The starting design is a helical minibinder of 74 residues, set against a bacterial HIT family hydrolase.

Starting design: SEEEKALEMYDKLRLIALQFDENDPELNSKKAKEILETFLEYYPGASKKDLFKFSYFIFIQYGDEVGKYLEPFV

Target: MTYVEDTDREDEACPFCITIDQENSLPGLVVHTGNTSYVSLNLYPYNNGHLLVLPFRHVSDLVELTQEEASEMMAFLVEARTVLEKALVPDGYNIGTNLGSAAGAGIPGHVHFHVVPRWNGDTNFMPVTGDVKVLPETLAQTRERITTAWKNL

This is the structural model for those sequences.
Amino acid sequence: MTYVEDTDREDEACPFCITIDQENSLPGLVVHTGNTSYVSLNLYPYNNGHLLVLPFRHVSDLVELTQEEASEMMAFLVEARTVLEKALVPDGYNIGTNLGSAAGAGIPGHVHFHVVPRWNGDTNFMPVTGDVKVLPETLAQTRERITTAWKNL
Amino acid sequence: SEEEKALEMYDKLRLIALQFDENDPELNSKKAKEILETFLEYYPGASKKDLFKFSYFIFIQYGDEVGKYLEPFV
Repeated sequence: MTYVEDTDREDEACPFCITIDQENSLPGLVVHTGNTSYVSLNLYPYNNGHLLVLPFRHVSDLVELTQEEASEMMAFLVEARTVLEKALVPDGYNIGTNLGSAAGAGIPGHVHFHVVPRWNGDTNFMPVTGDVKVLPETLAQTRERITTAWKNL
Repeated sequence: SEEEKALEMYDKLRLIALQFDENDPELNSKKAKEILETFLEYYPGASKKDLFKFSYFIFIQYGDEVGKYLEPFV
């Protein structure tokens, strides 16, 4: 806990700080890259197809984004929403970002947008049993459907 | 492939994470240890840098309970 708050360690340890060639990335999570930003799968277990849109740079707030970053990331949000519709056919979406830890950001030092596909009733099953909220599809299967849909845009 | 191996591991981690119960810290500590053990089963030669990145990512995703068990490796 205390070492996580070390500024030097945070920069070295940030899982979102990857290069355009995907160096330092956790394997298998990146599904799309651009010139300034990328799209990644999220490991959070409750929403199959949960995507993150992030700049390569370690910046914490929207005001720090360049125009190129903001433009590309917005395009990627639109593309992600389109891809998820084709790949998973959800009932709806939550799209947004949390700025700062007080807003619930898990990694407040590196700004990221969530694109979360939703199905009717998905929250009603999580607190009780958990069995319906966990789709039978593996992460590899989800990744394949998302990447295939992205290639066909 | 390396991606296939990692994705298989992530699926196991997701299933363990679903067993966390905010009202049962002893269970959560056990499940956090299972997450670390699962990572090390897939990556037994992991470097300190790899473990640190993994622990930081998991700590953020699953809270302080995982950090307690991962701290000795960083």

The binder lays helices 1 and 3 across a site made mostly of loops. On helix 1, L7, Y10 and D11 gather around target L139, while R14 and L18 reach target P45. On helix 3, Y56 and F57 cover target P15, and Q61 hydrogen-bonds to target N42. All structures and outcomes here come from computational prediction, so real binding may differ.

Each step makes substitutions in the parent, the best binder so far.

What does F57M do in helix 3?

Result: Predicted affinity decreases, and the parent stays. F57 rests against target P15, L26 and L43. The variant cannot be placed reliably on the target, so its contacts offer no explanation.

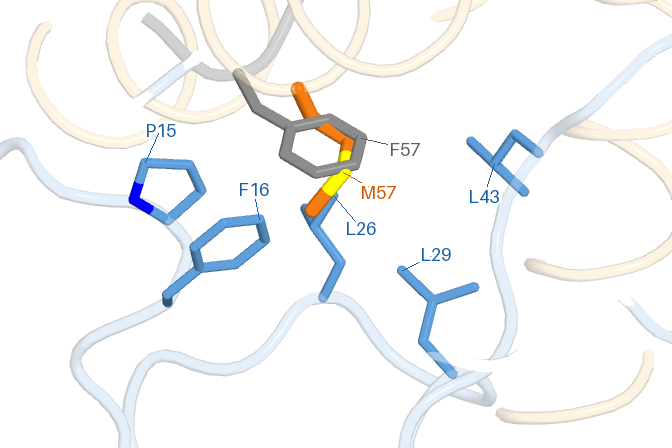
F57M near target P15, L26 and L43, with the old side chain gray, the new one orange and target residues blue. Only one of the repeated predictions is pictured each time, with dashes for its possible hydrogen bonds; the text follows the consensus of the predictions, so the two can differ.

How does D11A + F59I fare?

Result: The predicted loss is large. D11 touches target T138 and hydrogen-bonds to the backbone of target L139, whereas binder F59 has no stable partner. Losing that bond may matter, but the variant's placement is uncertain and neither substitution is tested alone.

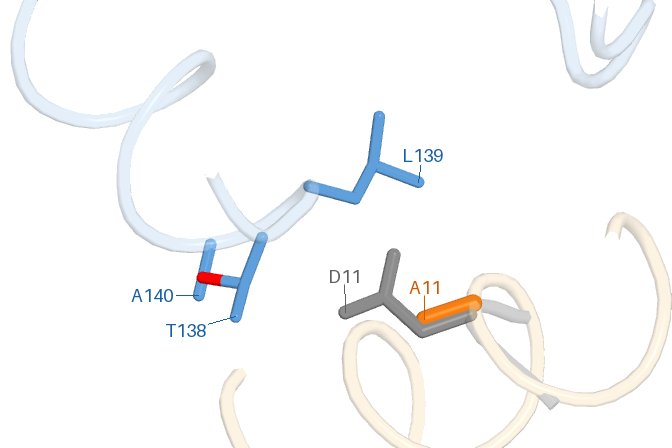
D11A near target T138, L139 and A140, with the variant overlaid on the parent's pose.

What follows from L51K + Y62M?

Result: Predicted affinity increases, and this becomes the parent. Position 51 makes no lasting contact either way, while position 62 trades target P45 for L43, a good hydrophobic partner for methionine. Binder I60 gains target F16, though Q61 loses its bond to target N42. Either substitution could contribute.

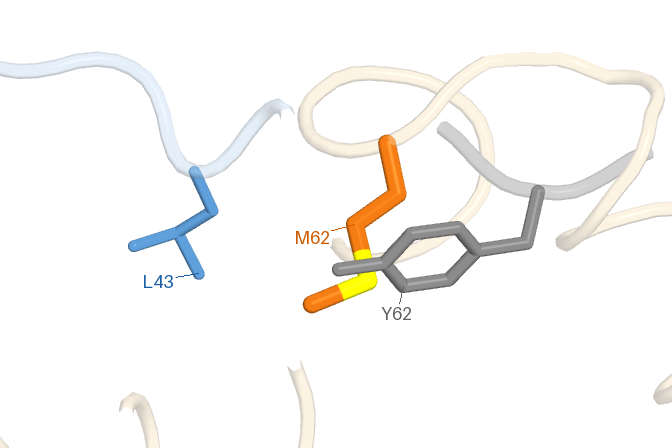
Y62M beside target L43, with the old binder overlaid on the new pose.

What happens with R14L + L15E + M62Y?

Result: The variant is predicted to bind much more weakly. In this parent, R14 hydrogen-bonds to target N48 and the L43 backbone. Leucine's side chain can do neither and keeps only target P45. Position 15 loses target L135, Y62 only grazes target L43, and the binder shifts, so the damage may be shared.

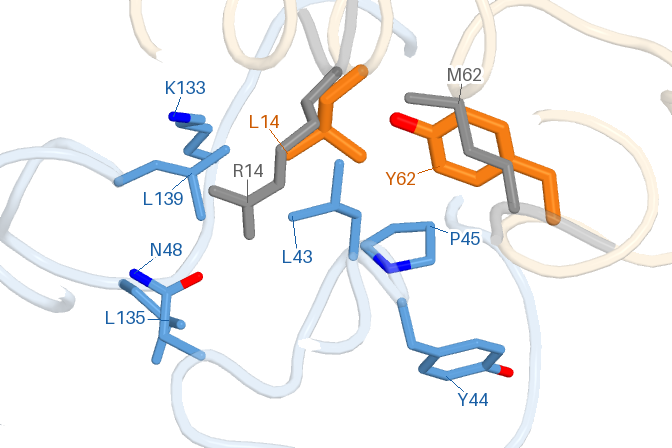
R14L and M62Y among target L43, P45, N48 and L135.

How does A17M affect the design?

Result: Predicted affinity is essentially unchanged, and the parent stays. Methionine leans on target P45, which alanine only brushes. Elsewhere, gains at target A13 and losses at target Y3 may offset each other.

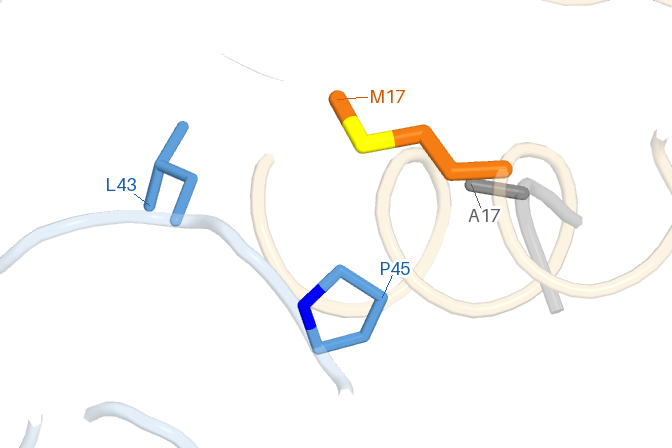
A17M beside target L43 and P45.

What comes of T38V + F59Y + Q61M?

Result: A predicted gain makes this the new parent. M61 gives up glutamine's side-chain hydrogen bond but nestles among target F16, L43 and L52, while its backbone bonds to those of target L43 and Y44. Position 59 moves from target Y3 to I107, and position 38 stays off the interface. Filling a hydrophobic pocket with M61 is a plausible cause, though this step does not isolate it.

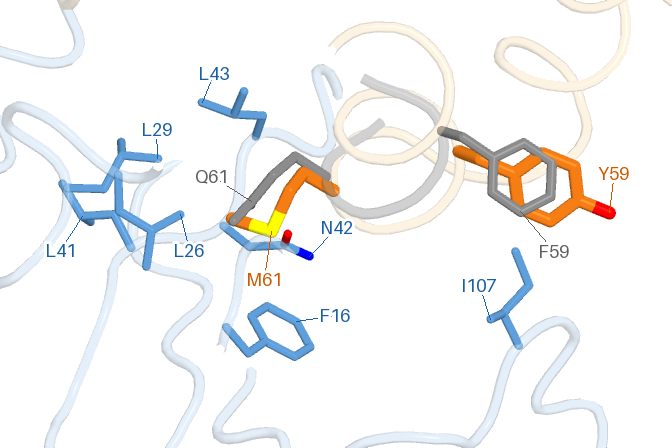
Q61M and F59Y with target F16, L43 and I107.

Where does L18I + M61Q lead?

Result: Predicted affinity falls. I18 still meets target P45 and Y46. Q61 keeps the backbone bonds but loses target F16 and L52, consistent with a pocket that prefers a nonpolar side chain, although L18I may also contribute.

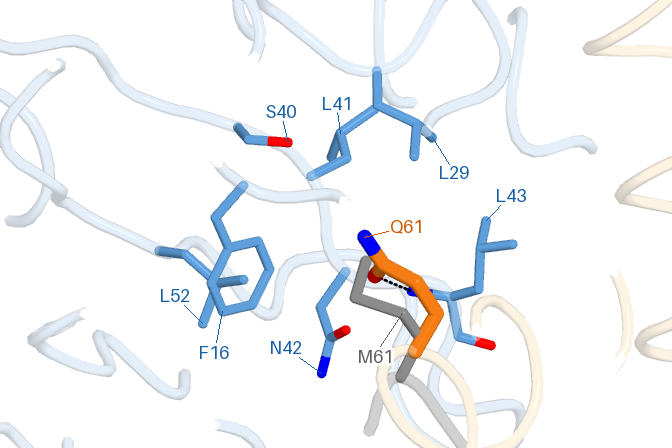
M61Q among target F16, L43 and L52.

What does M61I do alone?

Result: Predicted affinity decreases sharply. Isoleucine touches target F16, N42 and L43, but target L52 and the backbone bonds to target L43 and Y44 are lost as the binder moves. Being hydrophobic seems insufficient: a shorter chain that branches next to the backbone probably cannot thread in as methionine does.

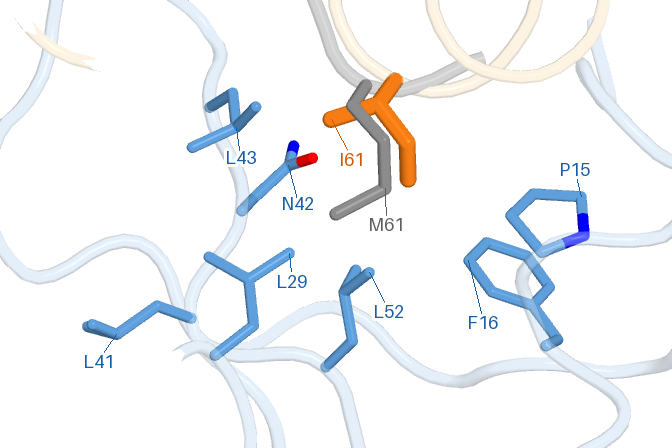
M61I among target F16, N42, L43 and L52.

How does F57T + M61Q compare with the parent?

Result: It is predicted to bind more weakly. The small T57 retains target P15 and L26 but no longer reaches target L29 or L43. Q61 hydrogen-bonds to target N42 and the L41 backbone while losing target L52. The new polar bonds apparently do not repay the lost hydrophobic contact.

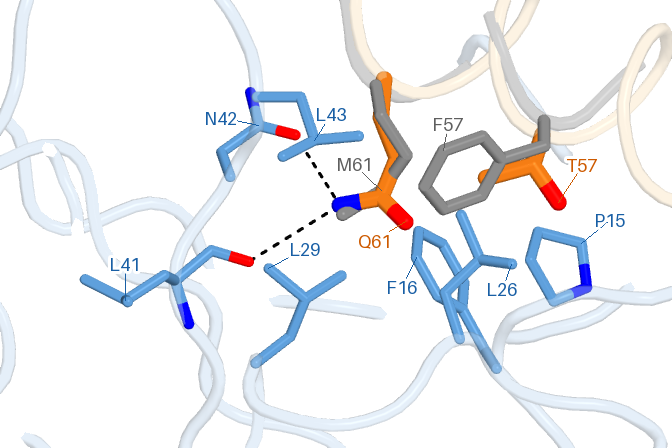
M61Q and F57T with target P15, F16, L26, N42 and L43.

What is the effect of M61F + M62R?

Result: There is a large predicted loss. F61 touches target F16 and Y44 but lacks methionine's backbone bonds, and both substituted positions let go of target L43. The binder shifts, and its R14 loses the bond to target N48. A rigid ring in the pocket, a charge beside it, or both may be responsible.

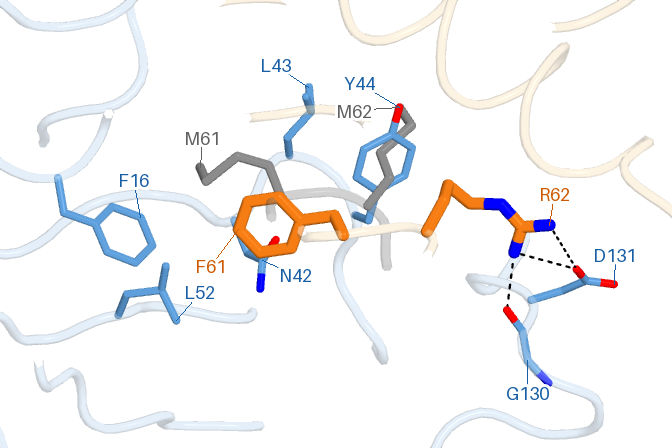
M61F and M62R near target F16, L43, Y44 and L52.

What about L7W + E65M?

Result: Predicted binding is far weaker. W7 keeps leucine's partners, adds target L29, L41 and R143, and hydrogen-bonds to the target G28 backbone. Position 65 loses a faint touch on target Y44. The contacts do not clearly explain the outcome, though Y10 loses target L139 and R14 loses packing against target L43, hinting that the bulky ring disturbs its neighbours.

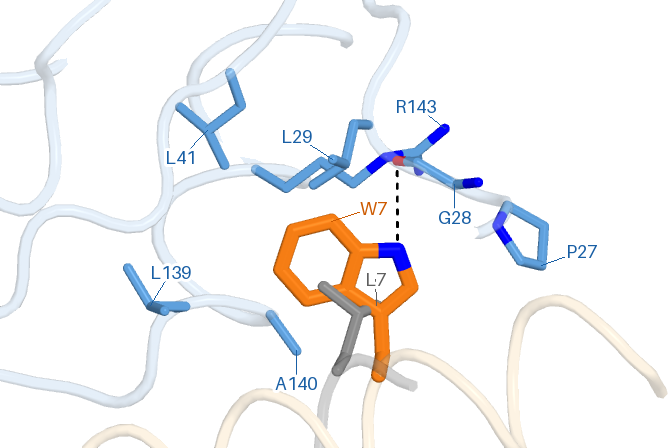
L7W among target G28, L29, L139 and R143.

How does the design respond to R14W?

Result: Predicted affinity drops steeply. Tryptophan still hydrogen-bonds to the target L43 backbone and touches target P45 and L139, but loses the bond to target N48 and the packing against target L43 and L135. Its ring NH probably cannot replace arginine's guanidinium group, which donates hydrogen bonds in several directions.

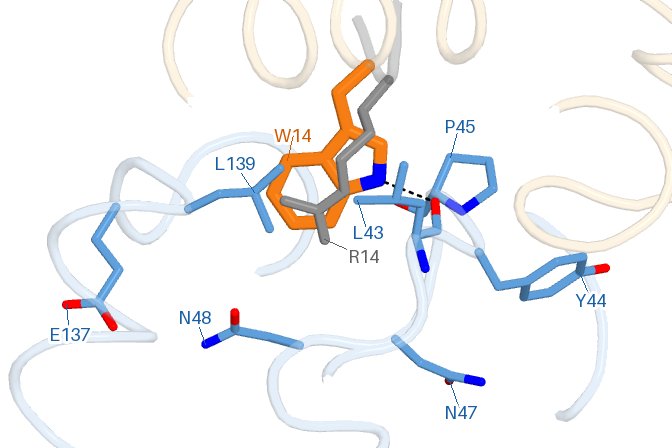
R14W near target L43, P45, N48 and L139.

What does L7D change?

Result: A large predicted loss follows. Aspartate forms a salt bridge with target R143 but abandons leucine's contacts with target G28, L139 and A140, and the binder is displaced. A charge pair appears to be a poor exchange for covering this nonpolar patch.

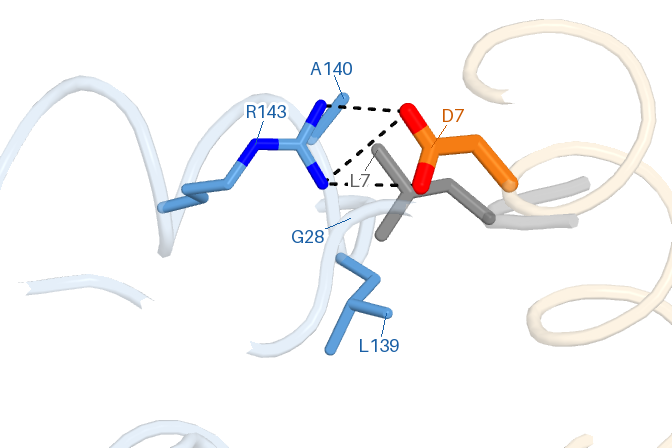
L7D with target G28, L139, A140 and R143.

How does R14F fare?

Result: This variant is predicted to bind far more weakly. Phenylalanine retains only target P45, and its ring has no donor for target N48 or the L43 backbone. This suggests that the loop needs a polar partner as well as a surface to lie against.

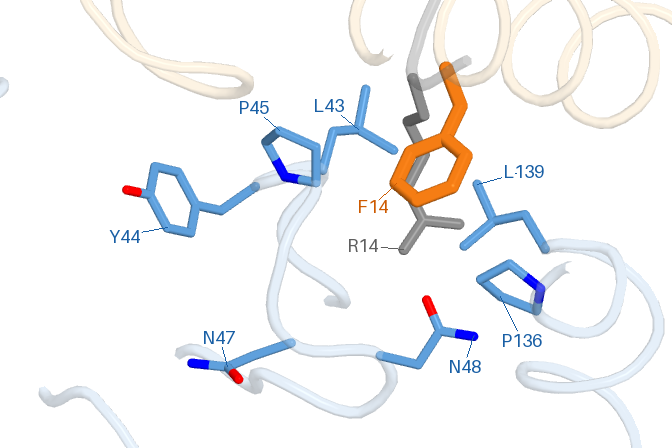
R14F near target L43, P45 and N48.

What happens with F57L?

Result: The design is predicted to bind more tightly and becomes the parent. Leucine keeps target P15 and L43 while releasing target L26 and L29. Binder M61 now reaches both of those and gains a backbone hydrogen bond to target N42. A compact hydrophobic side chain may let M61 settle better. Shape probably counts as well as size, since F57M brings a predicted loss, albeit in an earlier parent.

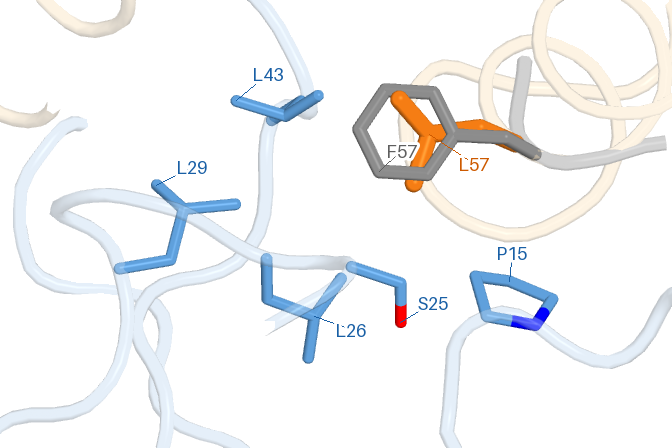
F57L among target P15, L26, L29 and L43.

What does Y10V + D11Y bring?

Result: Predicted affinity decreases greatly. In the parent, Y10 hydrogen-bonds to the target P27 backbone and lies against target L29, L43 and L139, while D11 bonds to the target L139 backbone. Disrupting these is a likely cause, but the variant has no dependable bound structure to confirm it.

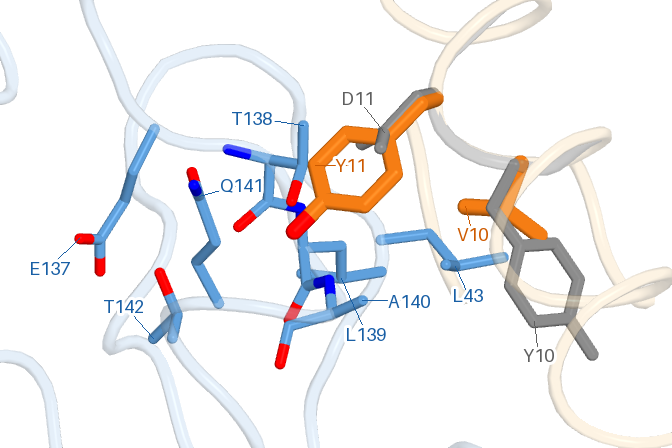
Y10V and D11Y near target L43, T138 and L139, with the variant overlaid on the parent's pose.

What is the effect of R14P?

Result: The predicted loss is large. Proline touches target P45 but forfeits arginine's hydrogen bonds to target N48 and the L43 and Y44 backbones. Lacking a backbone NH, it may also distort helix 1.

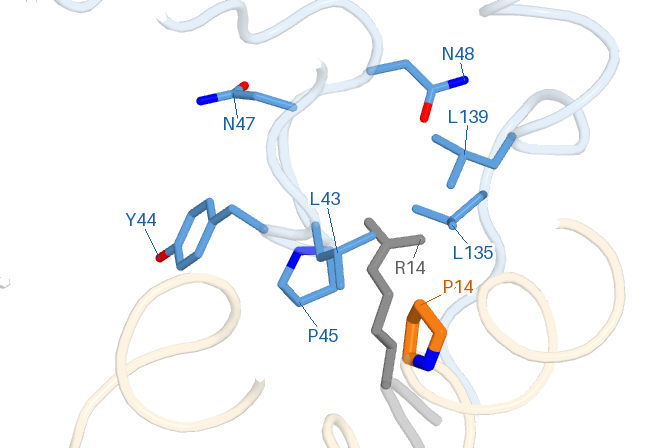
R14P near target L43, Y44, P45 and N48.

How does Y56F + M61D turn out?

Result: Binding is predicted to be much weaker. F56 preserves the ring's contacts but loses the hydrogen bond to the target I107 backbone. D61 bonds to target N42 and the L43 backbone, yet loses target F16, L26 and L29 and the backbone pairing. A charge in this hydrophobic pocket is probably costly, though the two effects cannot be separated.

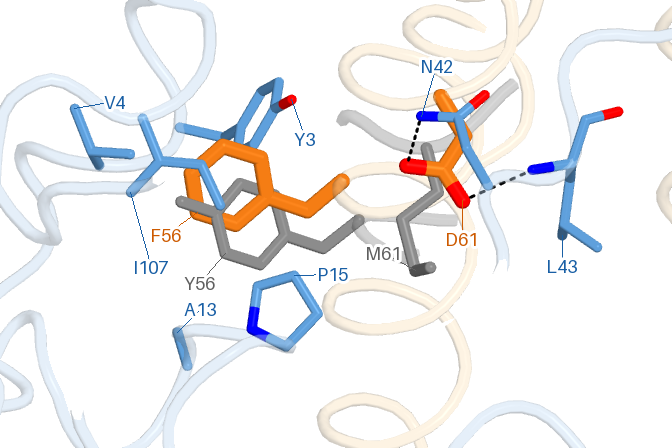
M61D and Y56F with target P15, N42, L43 and I107.

The best design overall carries T38V + L51K + F57L + F59Y + Q61M + Y62M. It is predicted to bind far more tightly than the starting design, and its interface is modelled with confidence.

Final design: SEEEKALEMYDKLRLIALQFDENDPELNSKKAKEILEVFLEYYPGASKKDKFKFSYLIYIMMGDEVGKYLEPFV

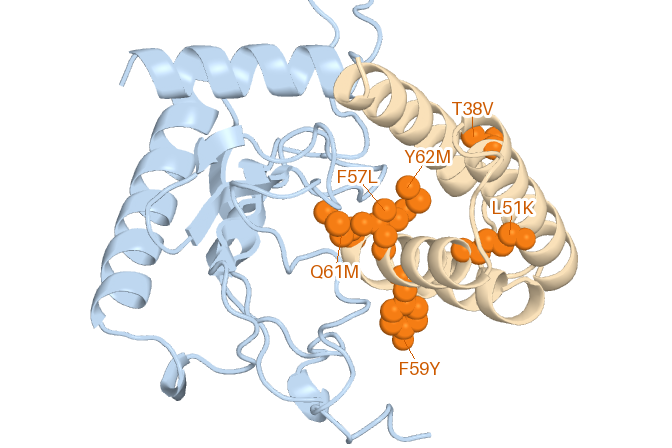
The final complex, with the target pale blue, the binder pale orange and side chains that differ from the start as orange spheres.

The predictions favor a binder that covers the hydrophobic surface around target L43 while hydrogen-bonding to the target loop from N42 to N48. On helix 1, the clearest preference is arginine at position 14, whose long stem lies along that loop and whose tip bonds to it. They also favor keeping a medium-sized hydrophobic L7 against target G28 and L139. Y10 and D11 bond to the target backbone and appear worth keeping, though they are changed only in combinations.

On helix 3, the predictions favor a flexible, unbranched methionine at 61, reaching toward target F16 while its backbone pairs with target L43 and Y44, and a compact leucine at 57. Binder M62 against target L43 and Y56 over target P15 complete the surface, with less direct support. Binder V38, K51 and Y59 have no steady contact in the final complex, and their individual value is unknown.

The predictions argue against aromatic rings or proline at 14, aspartate at 7 and isoleucine at 61. From combined substitutions, they also disfavor tryptophan at 7 and polar, charged or aromatic side chains at 61. A new contact or salt bridge appears to be worth little when it displaces the packing and hydrogen bonds already in place.